The target is a MaoC-like domain-containing protein from Hyphomicrobiales, possibly just one domain of it. The site runs along its N-terminal region, through loops, a short helix and a strand, and takes in part of a later helix and the loop after it.

Target sequence: MSGAQTDLPVWVFDDFSPGQPLGNFAITLDDAHLDNWTAIYGERKSNESVPAGMLVAAMMEAYLNAAQPRPPGNIHASQKLVFGRSVKAGDKLEAQVSCLSKERRKERGWVTFGVVLSVEGQDVLNGEIRTIWAR

The binder is a 117-residue nanobody, numbered sequentially along the chain.

Starting sequence: DVQLVESGGGVVQPGGSLRLSCVASGYTSSILMMGWYRQAPGKEREKVAHIFDNGVTNYADSAKGRFTISRDESKNTVYLQMNSLRPEDTAAYYCRARLDNTRDSYWGQGTLVTVSS

A model of the two together, with the target as the first chain:
């Protein structure tokens, strides 16, 4: 038997520990991704920089991959974004995801995740994603 | 293909100790996390402990103070030291590993722990 097994217990609040790494994902935003974006949102390609919205989408993809499987009903309550250097199509982004903190308040499990997008070790986007974890 | 091989299960009296080992091989990227889960007959599989590549650990409430997760220097072998064993610890114990670049997890075949009075 080889390969990944997909029958996994869901991540629950108690499974998170502040400071734990959650993954390091490679992401490439090529011309096809830019074309799909401009077809949907109408943004110009003439700037040659990857739009900020695409960087946020990449951040969210890395975050969603990092703690799977997830229980249904998680809430994305807020986020904090700090942008750094620009990105061109074809640049290789690296996304580092971690658990920054957790706190149980009034029966709600708050978990804050960090996502750092970088190119060649230079910060592109530092995101904090604050959630209410359903279980 | 990633392979996980557990060992160290057995039969022990209440209050006894066992040490489980799990060796990972065949991985193509760094191991982010290794951990132990258990499943008693008729119950759902539950977390016992995780250890991450930066040394952070996480324990289920039922394991705290009695079980210790650790790993070797190469980070491809994880151990679970189980002390003060109780009959409710009887289960199949499974090793889990996750690589740092995927959301997928890999599982061992399990090792049986029986605590009988």

All structures and outcomes here are model predictions that no experiment has checked.

At the start, the binder's CDR2 covers target W11 and the loop from S17 to P21, while CDR3 reaches the strand around N24 and the N65/Q68 region. In the binder's framework, K47 forms a salt bridge with target D15, and Y37 and W107 meet target P9. Each variant is compared with the working design, meaning the best one so far.

L32R, in CDR1, probably impairs binding severely. Binder L32 rests against target P21, L22 and G23, and with arginine the model finds no reliable placement for the nanobody. A long, charged side chain is presumably a poor fit for this close, largely nonpolar contact.

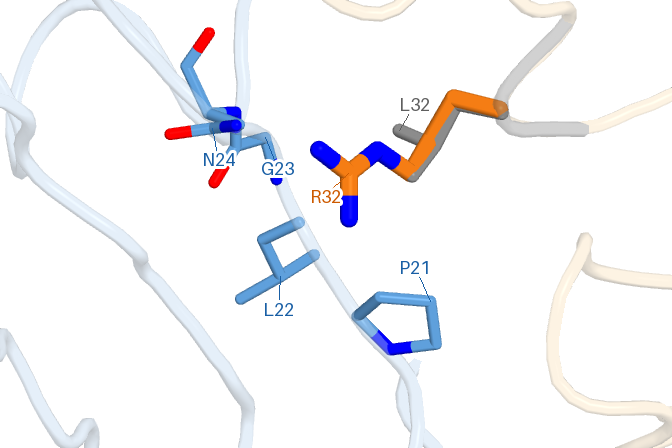
L32R, overlaid on the earlier design's pose near target P21 to N24, with the old side chain gray, the new one orange and target residues blue. Only one of the repeated predictions is pictured each time, with dashes for its possible hydrogen bonds; the discussion ignores those that don't recur across predictions.

V56I, in CDR2, is predicted to make the nanobody bind better. Valine touches target Q20, and isoleucine reaches G19 as well, although binder Y106 loses contact with target G3. The extra carbon may help cover the loop, where glycine leaves the backbone exposed. V56I goes into the working design.

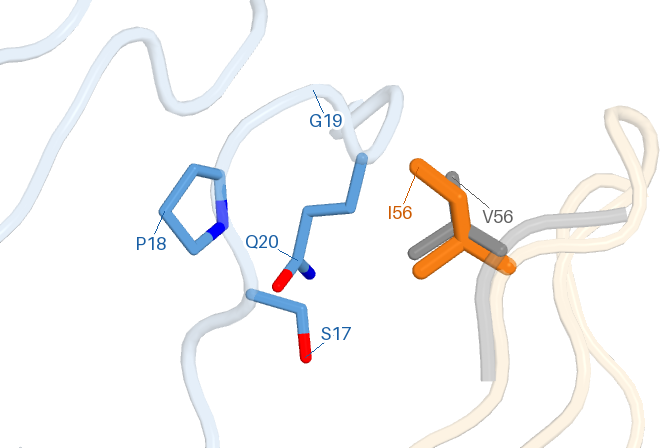
V56I beside target S17, P18, G19 and Q20.

With N101E, in CDR3, modelled engagement of the target drops sharply. The asparagine only grazes target N24 and F25, and glutamate grazes N24 alone, while binder D100 gains a hydrogen bond to N24. These small shifts don't explain so large a loss. Placing another negative charge next to D100 may be the problem.

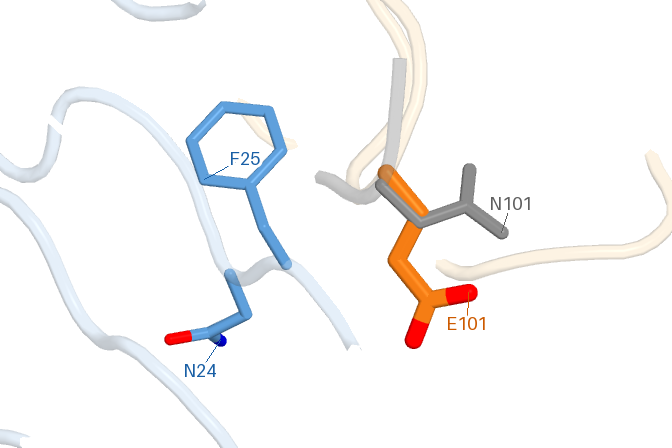
N101E with target N24 and F25.

According to the model, D53S in CDR2 increases binding. Both aspartate and serine merely brush target P21, so the contacts offer no explanation. One possibility is that a small neutral residue is easier to hold beside proline than a carboxylate, which prefers to stay hydrated. The working design now carries V56I and D53S.

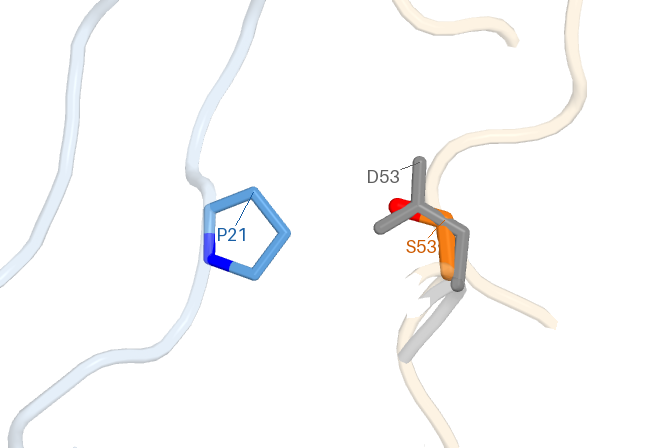
D53S next to target P21.

Y106F, in CDR3, probably makes little difference to binding. Neither ring keeps a steady contact with the target at this stage, so the tyrosine hydroxyl seems to have no job at the interface. The working design keeps tyrosine.

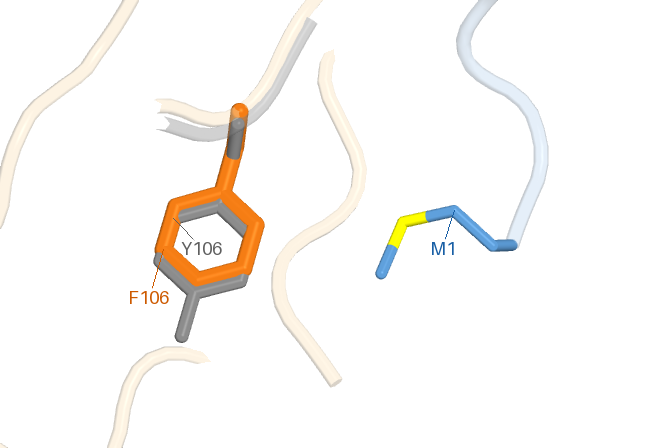
Y106F shown with target M1.

R98K, also in CDR3, is expected to make the nanobody a better binder. Arginine hydrogen-bonds to the backbone of target L22, whereas lysine bonds to the backbone of Q68. Elsewhere, binder W107 gains contact with target P9, and binder Y37 and R96 come away from L8. The shorter side chain keeps its positive charge and may let CDR3 settle more comfortably. R98K is carried forward.

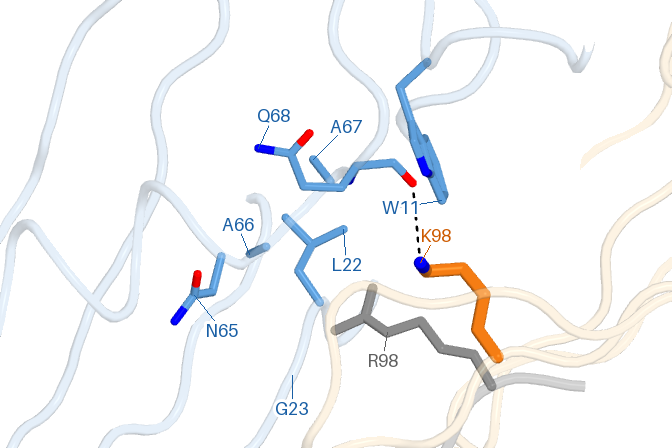
R98K among target W11, L22, G23 and N65 to Q68.

With N54L, in CDR2, predicted engagement falls steeply. Asparagine hydrogen-bonds to the backbone of target G19 while lying against P21, and the leucine variant has no dependable docked arrangement. Leucine is similar in size but cannot make that bond, which suggests that nonpolar contact alone is not enough here.

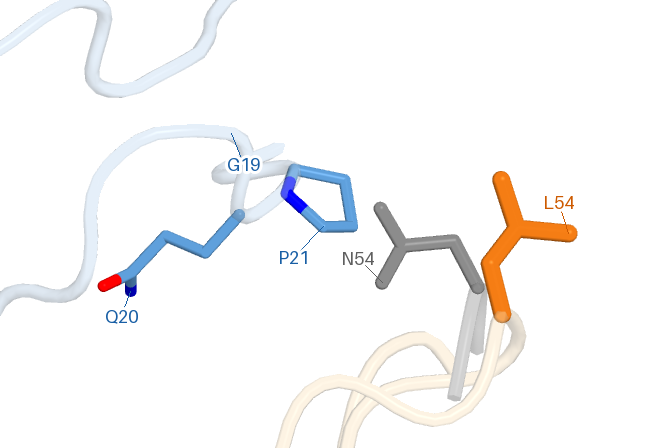
N54L, overlaid on the earlier design's pose, with target G19, Q20 and P21.

The model has R96W, in CDR3, greatly decreasing binding. Arginine lightly touches target P9, W11, Q68 and P69, while tryptophan sits against L8. Binder M33 gains contact with W11, and D100 and R103 gain hydrogen bonds to the backbone of target N24 and L64, respectively. However, binder H50 and F52 both lose W11, and I56 loses Q20. The bulky indole appears to shift the interface at the expense of CDR2.

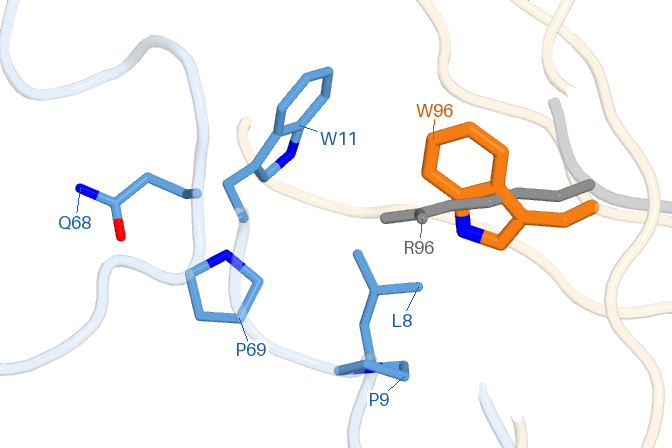
R96W with target L8, P9, W11, Q68 and P69.

N54S probably impairs binding badly. Serine keeps the contact with target P21 but loses the hydrogen bond to the G19 backbone, plausibly because it is too short. Since neither leucine nor serine can stand in, the likely requirement is a hydrogen-bonding group with asparagine's reach.

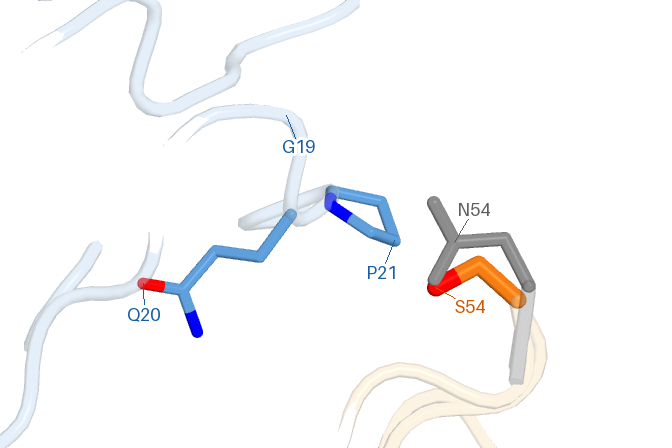
N54S beside target G19, Q20 and P21.

H50Y, at the base of CDR2, is predicted to make the nanobody bind worse. Histidine lies against target W11 and D15, and tyrosine touches the same residues, so no lost contact accounts for the result. The larger ring may simply fit less well between them.

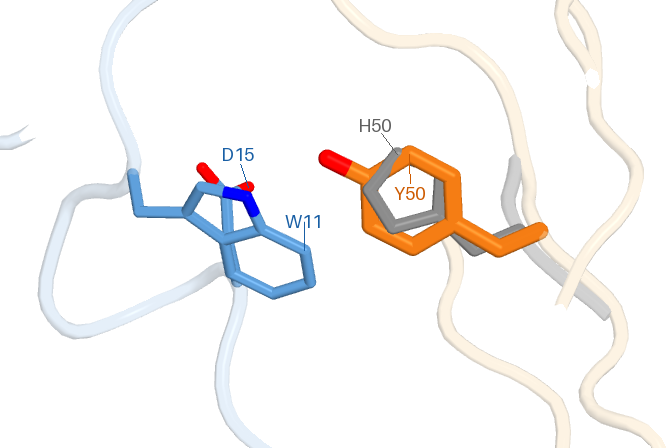
H50Y with target W11 and D15.

With H50R, computed engagement weakens greatly. Arginine also touches target W11 and D15, but forms no salt bridge with the aspartate. Binder R96 picks up target L8, and W107 loses P9. Taken with the tyrosine result, this suggests that the space suits a compact ring and has little use for extra length, even with a complementary charge.

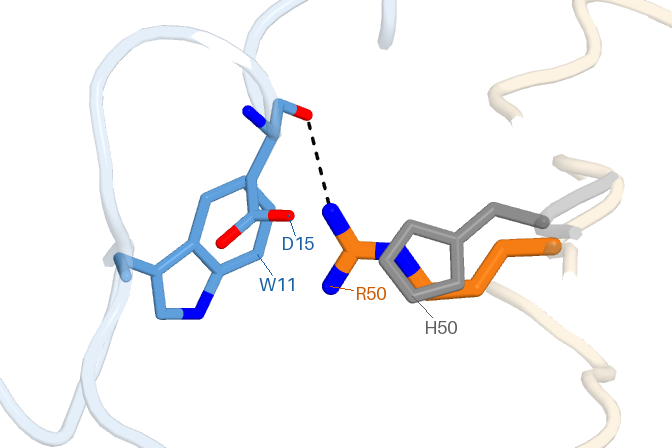
H50R with target W11 and D15.

According to the model, L32V increases binding. Valine keeps leucine's contacts with target P21, L22 and G23, and the main changes are in CDR3. Binder N101 gains a backbone-to-backbone hydrogen bond with target N24 and a bond to the backbone of A26. Binder D100 trades its own backbone pairing with N24 for a side-chain bond to that residue's backbone, and I56 loses Q20.

A smaller nonpolar residue may let CDR3 lie better along the target strand, which would also fit the result with the much longer arginine. L32V joins V56I, D53S and R98K in the working design.

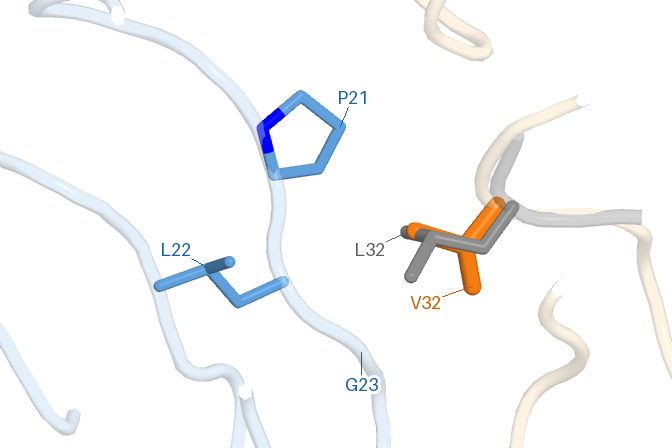
L32V against target P21, L22 and G23.

F52Y, in CDR2, probably leaves binding about the same. Tyrosine keeps phenylalanine's contacts with target W11, Q20 and P21, and adds hydrogen bonds to Q20 and the D15 backbone. Those bonds may only repay the cost of taking the hydroxyl out of water. Phenylalanine stays.

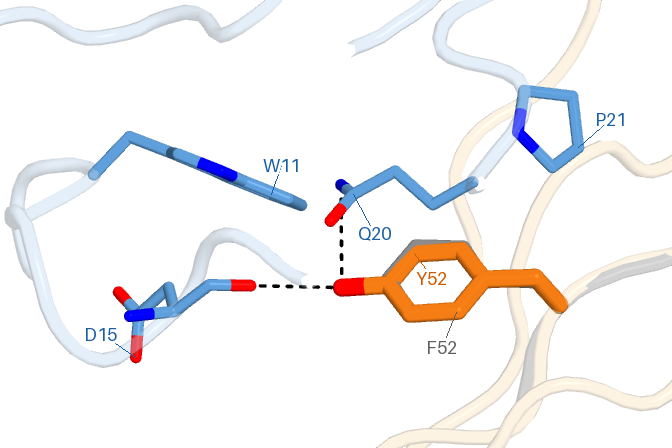
F52Y among target W11, D15, Q20 and P21.

T102V, in CDR3, is expected to leave the nanobody binding much as before. Threonine skims target F25 and N65, and the similarly shaped valine skims only F25. Binder M33 and K98 gain contact with W11, and K98 moves its hydrogen bond from the Q68 backbone to that of L22. The hydroxyl at this peripheral position seems dispensable, but the substitution is not kept.

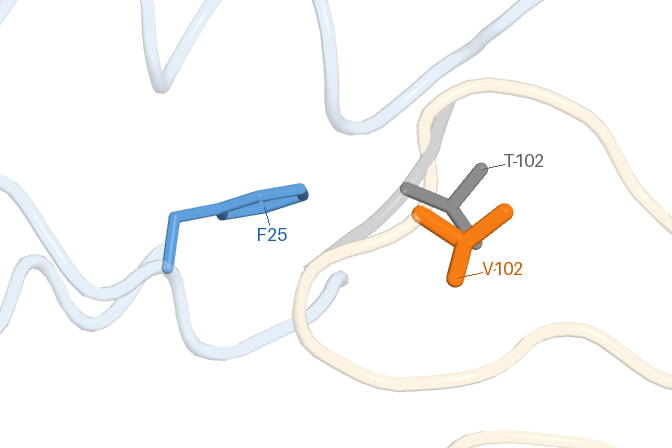
T102V near target F25.

With I56L, modelled engagement is essentially unchanged. Isoleucine now touches target G19, while leucine touches both G19 and Q20. Given the earlier gain over valine, side-chain size may matter more here than where the chain branches. The working design retains isoleucine.

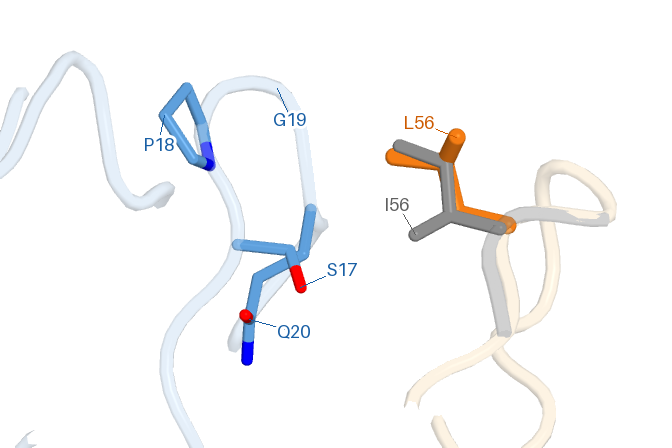
I56L alongside target S17, P18, G19 and Q20.

The model indicates that N58T, in CDR2, decreases binding. Asparagine lies against target D15 and hydrogen-bonds to S17 and the backbone of D14 and D15. Threonine makes only glancing contact with D15 and S17. Binder V32 also loses P21 and H50 loses W11, though I56 regains Q20 and D100 adds a bond to N24. The short, branched side chain apparently cannot replace an amide that both donates and accepts hydrogen bonds.

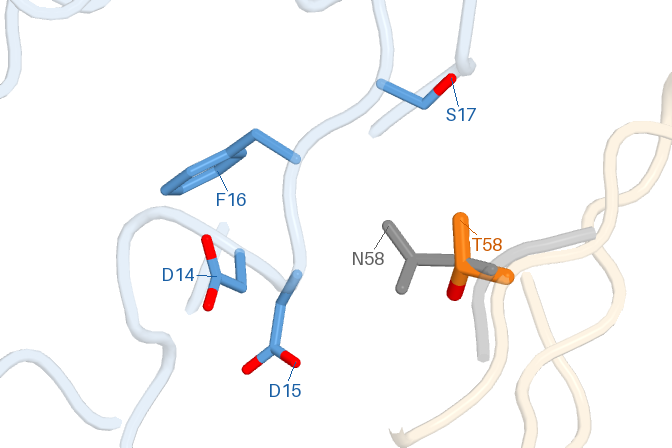
N58T with target D14, D15, F16 and S17.

The best design overall carries L32V, D53S, V56I and R98K. It is predicted to bind far better than the starting nanobody, and the model is confident about its interface.

Final sequence: DVQLVESGGGVVQPGGSLRLSCVASGYTSSIVMMGWYRQAPGKEREKVAHIFSNGITNYADSAKGRFTISRDESKNTVYLQMNSLRPEDTAAYYCRAKLDNTRDSYWGQGTLVTVSS

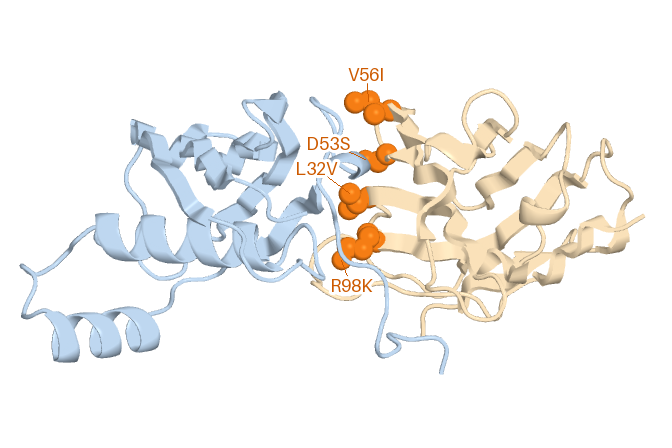
The final complex, with the target pale blue, the binder pale orange and the side chains that differ from the start as orange spheres.

For this target, the predictions favor a binder that hydrogen-bonds to exposed backbone and covers the nearby nonpolar surface with modestly sized side chains. CDR2 carries much of this. It needs asparagine at 54 for target G19, asparagine at 58 for D14, D15 and S17, histidine at 50 against W11 and D15, and phenylalanine or tyrosine at 52 over W11, Q20 and P21. Isoleucine or leucine suits 56, and serine is preferred to aspartate at 53.

Elsewhere on the binder, the model favors a small hydrophobic residue at 32 against target P21 to G23, arginine at 96 and lysine at 98 near the Q68 backbone, and D100 and N101 along N24 to A26. Framework K47 pairs with target D15, and Y37, R45 and W107 surround P9, though none of these was varied. Positions 102 and 106 tolerate the conservative substitutions tried.

The predictions argue against arginine at 32, larger residues at 50, tryptophan at 96, glutamate at 101, and giving up either CDR2 asparagine. Extra contacts alone are a poor guide, since several variants gain them with no predicted benefit.